# Side-chain substitutions in a minibinder against a bacterial DUF2442 domain-containing protein

Target, a bacterial DUF2442 domain-containing protein: MPISAIARDPTAVEVTVTDDRLVVVLADGREIAAPLVWFPRLIEASAEARGNWRLIGRGQGIHWPDIDEDVSVASLLKAS

Starting minibinder: SLSPEQRERIAEILEQIQQHVAALAQSDGVAEIFYMSVAGLARRLRTKDIPREEVRRRIEFVRIFLRFLPASFSGAEEVERLIDEMEAIAAQ

A model of the two together, with the target as the first chain:
Amino acid sequence: MPISAIARDPTAVEVTVTDDRLVVVLADGREIAAPLVWFPRLIEASAEARGNWRLIGRGQGIHWPDIDEDVSVASLLKAS
Amino acid sequence: SLSPEQRERIAEILEQIQQHVAALAQSDGVAEIFYMSVAGLARRLRTKDIPREEVRRRIEFVRIFLRFLPASFSGAEEVERLIDEMEAIAAQ
């Protein structure tokens, strides 16, 4: 049976910023990614600022306080 | 750096770009992210003194991002013209 037959939980649990992608792991095991060019503040941020993220809204959003950037998990899912 | 008048003109153009994608942004996630990015830049231009070179890079990112919108987006030609206008202002 595919894992997708289990109850979905589209909240973030891990975030990685690579050279060219924003990667988000969800509580239900899915991994979603978006081109980093969609997030200019993250492109221009230092490695330390990129790594200094926290979850908001119980994982419905991701916030980077050093650059005041917010990303919605719902928006990333709609864009996948 | 850009004058207050230049910043306001670019912000107004960004708002016109927002209007072109607003309907698509309600149902398409890429368009939603594009809409929010453009809105954020317009707000920063009105509230902060952003260096000219940063504004020019941000306009370039808007042009790059436009290419990610679905091919069915009917406003691409008009948005391209608006991007050209912003670049011309920022280059003055």

All structures and effects described here came from computed predictions of the interface, not from measurement.

## 1. Binder position 68

The starting design served as the first reference. The first substitution was F to K at position 68, in the binder's third helix, where the phenyl ring lay against target P35, V37 and W38. The predicted effect was strongly negative, and no reliable binding arrangement emerged. A charged, flexible lysine was probably a poor partner for these nonpolar residues.

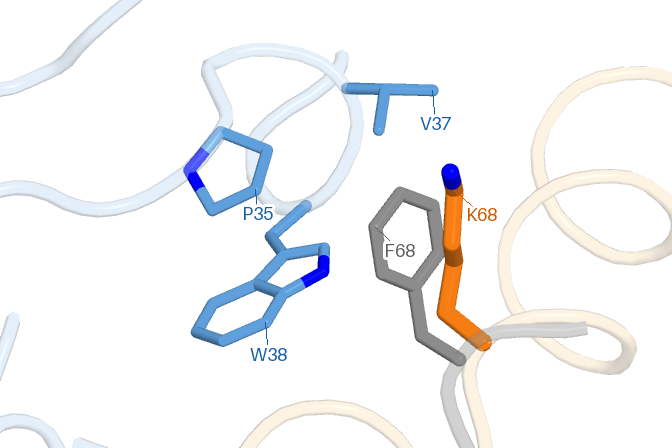
F to K at position 68 near target P35, V37 and W38, with the old side chain gray, the new one orange and the target's residues blue. Throughout, dashed lines are the polar contacts of just the one model drawn; the text follows the consensus of the predictions, so the two can differ.

## 2. Binder position 57

R57, also in helix 3, formed a salt bridge with target E44. The substitution R to Y at position 57 was predicted to destabilize the complex greatly. The binder's placement became uncertain, possibly because neutral tyrosine could not replace the charge pairing.

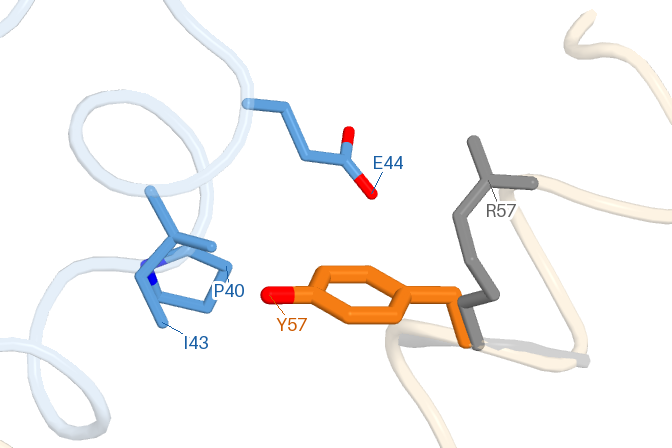
R to Y at position 57, overlaid on the reference pose, with target P40, I43 and E44.

## 3. Binder position 65

This design carried F to R at position 65, a helix 3 site that rested on target W38. The calculation heavily disfavored it and gave no dependable pose. Arginine can stack on tryptophan, but burying its charge here may have cost too much.

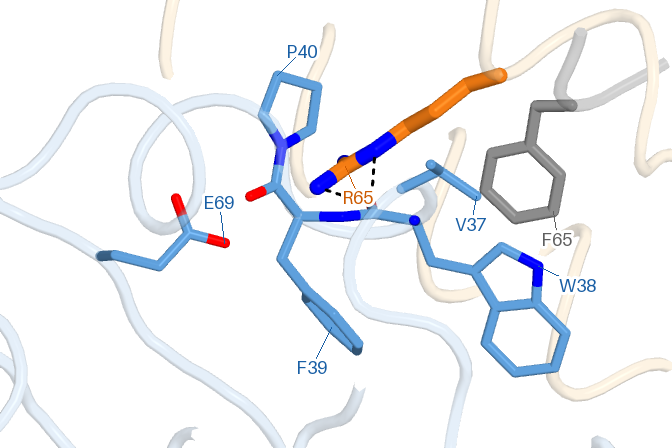
F to R at position 65, with target V37, W38, F39, P40 and E69.

## 4. Binder positions 29, 33 and 58

Three substitutions came together: G to D at position 29, I to M at position 33 and R to L at position 58. In helix 2, G29 grazed target S75, K78 and A79, while I33 packed against W38, F39 and S75. In helix 3, R58 lay on target P40, near the like charge of R41.

The design ranked far worse and could not be placed with confidence. Crowding at 29 or a poorer fit at 33 was plausible, but the effects could not be separated.

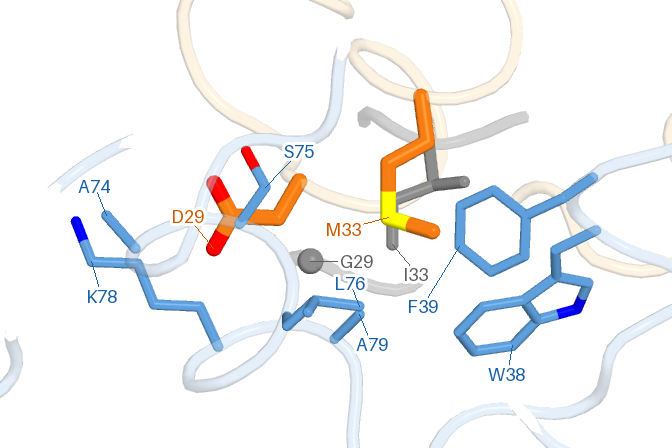
I to M at position 33 and G to D at position 29, with target W38, F39, A74, S75, L76, K78 and A79.

## 5. Binder position 68

The substitution F to A at position 68 removed the ring that covered target P35, V37 and W38. The modelled interaction became much weaker, with no trustworthy pose. Since uncharged alanine fared poorly as well as lysine, loss of the ring itself seemed to matter.

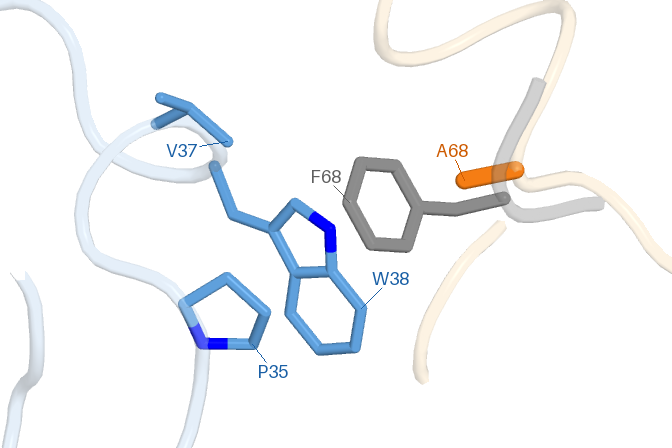
F to A at position 68, with target P35, V37 and W38.

## 6. Binder position 30

In helix 2, V30 contacted target W38 and A79. With V to F at position 30, the design ranked far below the reference and lacked a well-defined pose. The space that accommodated valine was probably too small for a phenyl ring.

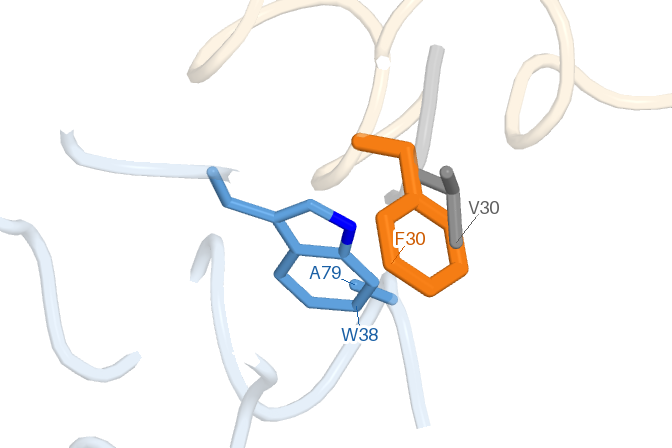
V to F at position 30, with target W38 and A79.

## 7. Binder position 65

Next came F to M at position 65, replacing the ring against target W38 with a flexible, nonpolar chain. The predicted effect was large and negative, and the binding geometry was unresolved. Taken with arginine, this suggested that the site needed a flat aromatic surface and that hydrophobicity alone was insufficient.

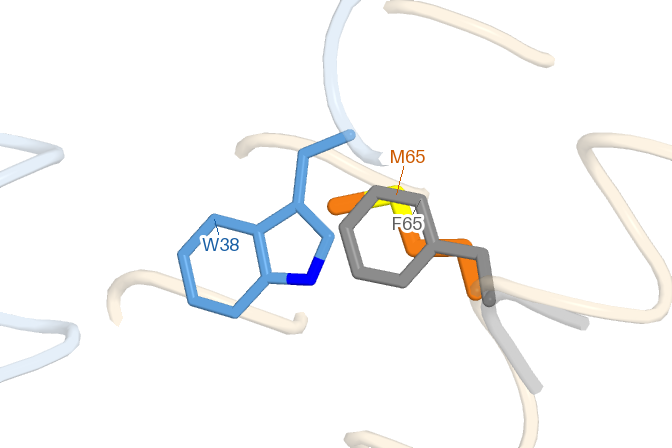
F to M at position 65, with target W38.

## 8. Binder position 61

The substitution F to Y at position 61 added a hydroxyl to a helix 3 ring that sat on target P40 and I43. It was predicted to stabilize the complex greatly, and this design became the reference.

Y61 kept both contacts, also packed against target V37 and E44, and hydrogen-bonded to E44. Binder F68 meanwhile lost contact with V37. Tyrosine probably suited this boundary between nonpolar and charged surface, since its ring preserved the packing while its hydroxyl could reach a carboxylate.

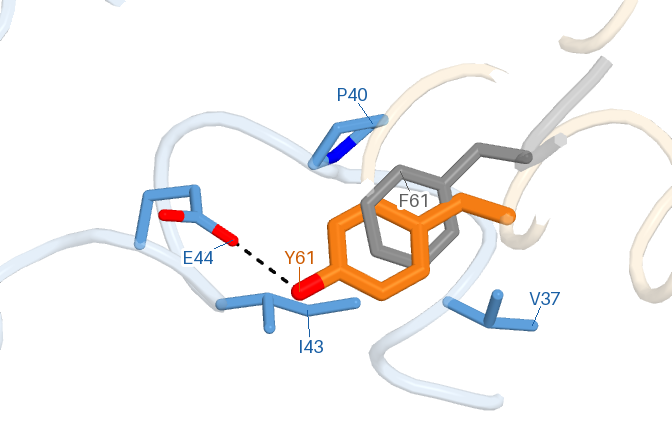
F to Y at position 61, with target V37, P40, I43 and E44.

## 9. Binder position 61

The new tyrosine, with its packing on target V37, P40, I43 and E44 and its hydrogen bond, was then exchanged: Y to R at position 61. The calculation strongly disfavored this design and found no reliable arrangement. Although arginine could in principle pair with E44, it presumably could not reproduce the ring packing shared by phenylalanine and tyrosine.

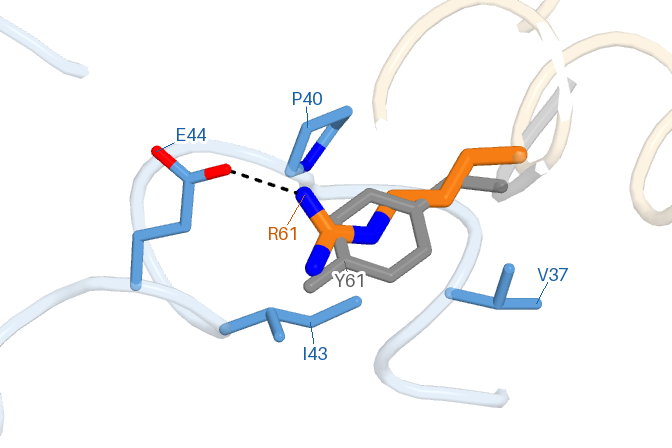
Y to R at position 61, with target V37, P40, I43 and E44.

## 10. Binder position 68

In the reference, F68 lay against target P35 and W38. After F to V at position 68, the modelled interaction was far weaker and the pose uncertain. Valine was nonpolar but, like alanine, probably too short to cover the patch.

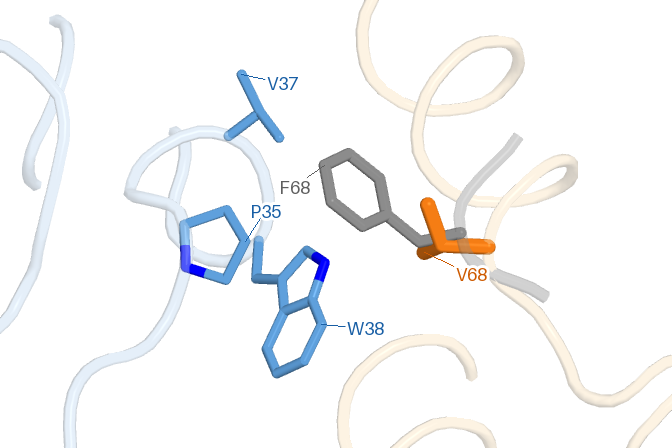
F to V at position 68, with target P35, V37 and W38.

## 11. Binder positions 28, 32 and 44

This design combined D to E at position 28, E to R at position 32 and R to V at position 44. The loop residue D28 brushed target K78. In helix 2, E32 formed a salt bridge with that lysine, and binder R44 stood near the like-charged target R41.

The combination ranked much worse, with no credible pose. Reversing the charge beside K78 may have caused repulsion, although no substitution was tested alone.

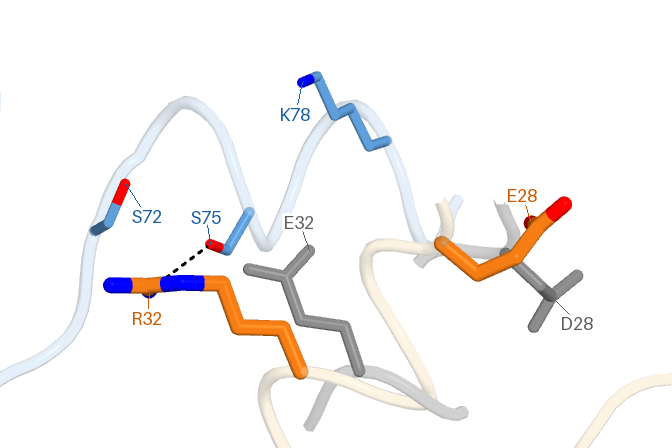
E to R at position 32 and D to E at position 28, with target S72, S75 and K78.

## 12. Binder position 37

S37, in helix 2, made only slight contact with target W38 and P40. The substitution S to M at position 37 had a negative predicted effect.

Methionine packed on P40, binder F68 regained target V37, and binder E54 was no longer close to the like-charged target E44. These seemingly helpful changes did not explain the result.

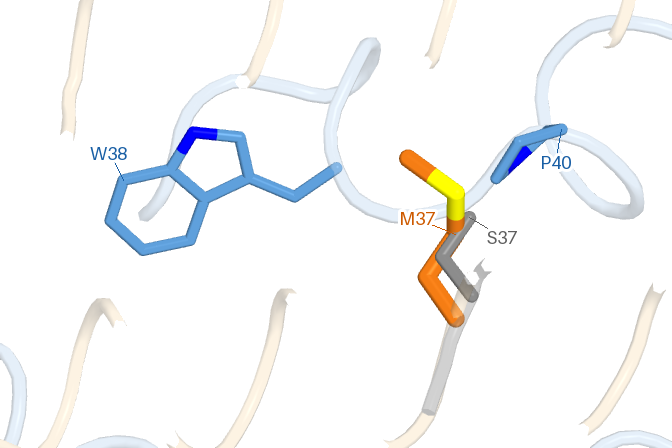
S to M at position 37, with target W38 and P40.

## 13. Binder position 37

The same serine, at the edge of target W38 and P40, was replaced again: S to Y at position 37. This was predicted to destabilize the complex severely and left the binder without a settled position. The decline from serine through methionine to tyrosine suggested that there was little room here.

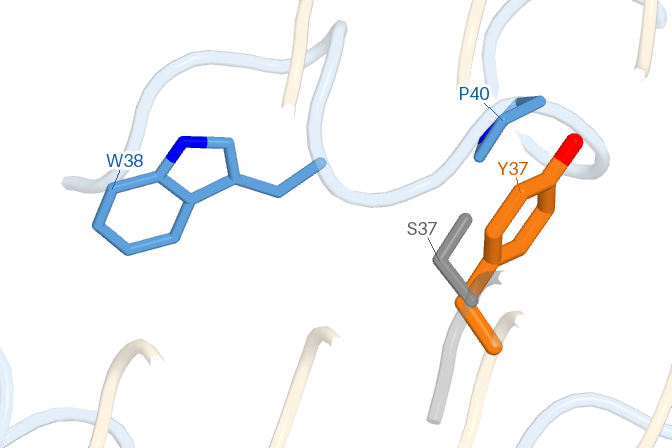
S to Y at position 37, with target W38 and P40.

## 14. Binder positions 32, 36 and 58

The substitutions were E to A at position 32, M to N at position 36 and R to S at position 58. E32 had paired with target K78, M36 in helix 2 had no consistent target contact, and R58 had packed on target P40. The calculation favored this design, and it became the reference, carrying all three along with Y61.

The new residues touched the target only lightly: A32 at S75, N36 at R41, and S58 at P40 and E44. Elsewhere, binder I33 gained packing on target L76, and binder S37 hydrogen-bonded to the backbone of target W38. Binder R43 replaced binder R44 as the like charge near target R41. Smaller side chains may have let helix 2 settle more snugly, but none could be credited individually. The salt bridge to K78 was dispensable in this combination.

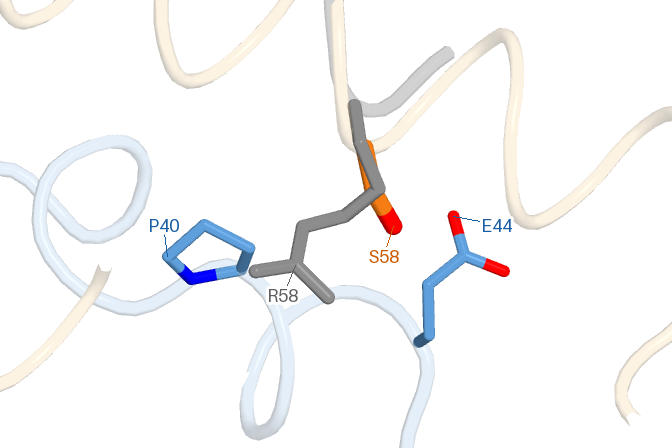
R to S at position 58, with target P40 and E44.

## 15. Binder positions 29, 43 and 68

This design introduced G to M at position 29, R to Y at position 43 and F to I at position 68. G29 skimmed target S75, K78 and A79. Binder R43, in helix 2, formed a salt bridge with target D68 while lying near target R41, and binder F68 covered target P35 and W38.

The modelled interaction weakened sharply, and no pose was dependable. Losing the ring at 68 fitted the earlier pattern, but added bulk at 29 or removal of the salt bridge could also have contributed.

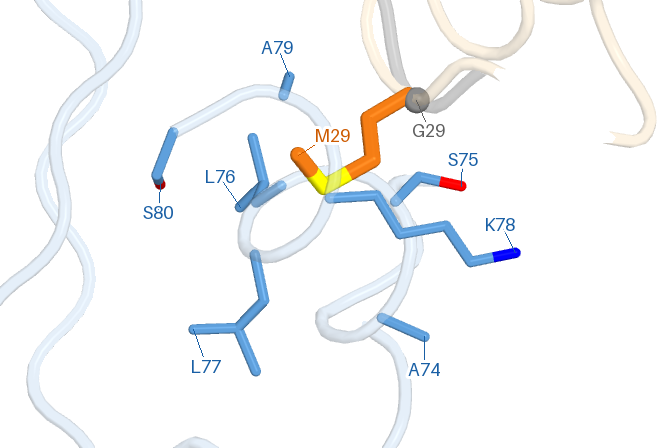
G to M at position 29, overlaid on the reference pose, with target A74, S75, L76, L77, K78, A79 and S80.

## 16. Binder position 41

Binder L41, in helix 2, was in marginal contact with target R41. The design with L to D at position 41 ranked far worse.

The aspartate did form a salt bridge with target R41, and binder R57 and F68 gained packing on target E44 and V37, respectively. However, binder S37 lost its hydrogen bond to the W38 backbone, and binder E54 lost its packing and like-charge contact with target E44. The ion pair may not have repaid these shifts, or leucine may have supported the binder's own fold.

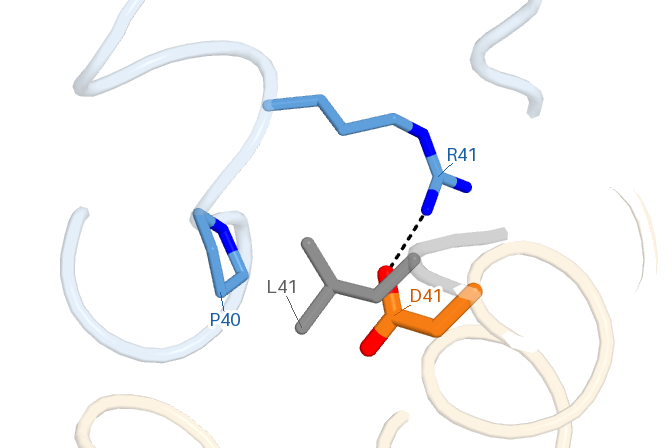
L to D at position 41, with target P40 and R41.

## 17. Binder positions 26, 65 and 68

Here Q to A at position 26 accompanied F to D at position 65 and F to Y at position 68. Q26, in helix 1, just reached target K78. Both phenylalanines packed on target W38, and F68 also on P35.

The predicted effect was strongly negative, with no reliable pose. Aspartate at 65 was a likely cause, given the other results there, so tyrosine at 68 could not be judged separately.

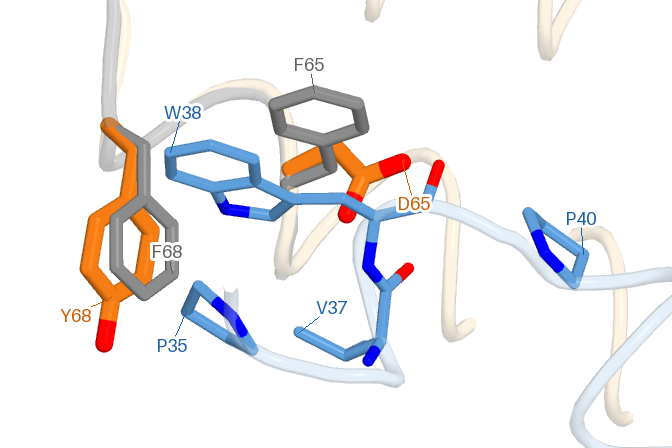
F to Y at position 68 and F to D at position 65, overlaid on the reference pose, with target P35, V37, W38 and P40.

## What the predictions favored at this target

Design 14 was the best overall. It ranked far better than the start and had a confidently predicted interface, with F to Y at position 61, E to A at position 32, M to N at position 36 and R to S at position 58.

Final sequence: SLSPEQRERIAEILEQIQQHVAALAQSDGVAAIFYNSVAGLARRLRTKDIPREEVRRSIEYVRIFLRFLPASFSGAEEVERLIDEMEAIAAQ

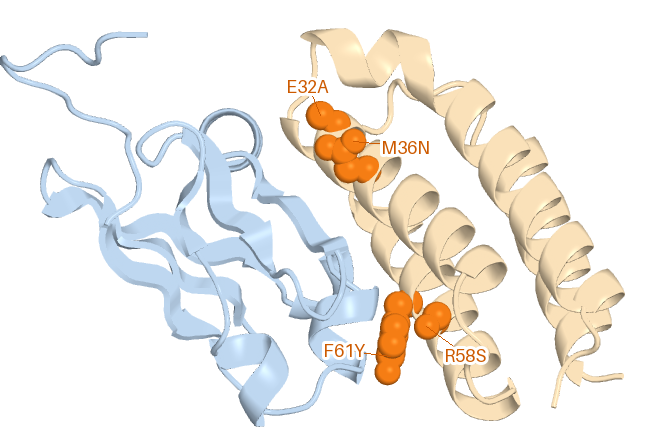
The final complex, with the target pale blue, the binder pale orange and the side chains that differ from the start as orange spheres.

The predictions favored a close nonpolar fit around target W38, supplied by binder V30, I33, F65 and F68, with I64 on neighboring target V37. Phenylalanine was preferred to every single replacement tried at 65 and 68. Position 61 was best served by tyrosine, which covered target V37, P40 and I43 and hydrogen-bonded to E44.

Among the binder's polar residues, the calculations favored arginine at 57, paired with target E44, and a small serine at 37, able to reach the W38 backbone. Binder R43 paired with target D68, although its contribution was not isolated. The smaller A32, N36 and S58 were favored as a set.

The changes to avoid, by these predictions, were loss of the rings at binder positions 61, 65 and 68, extra bulk at 30 or 37, and aspartate at 41, even though it made a new salt bridge.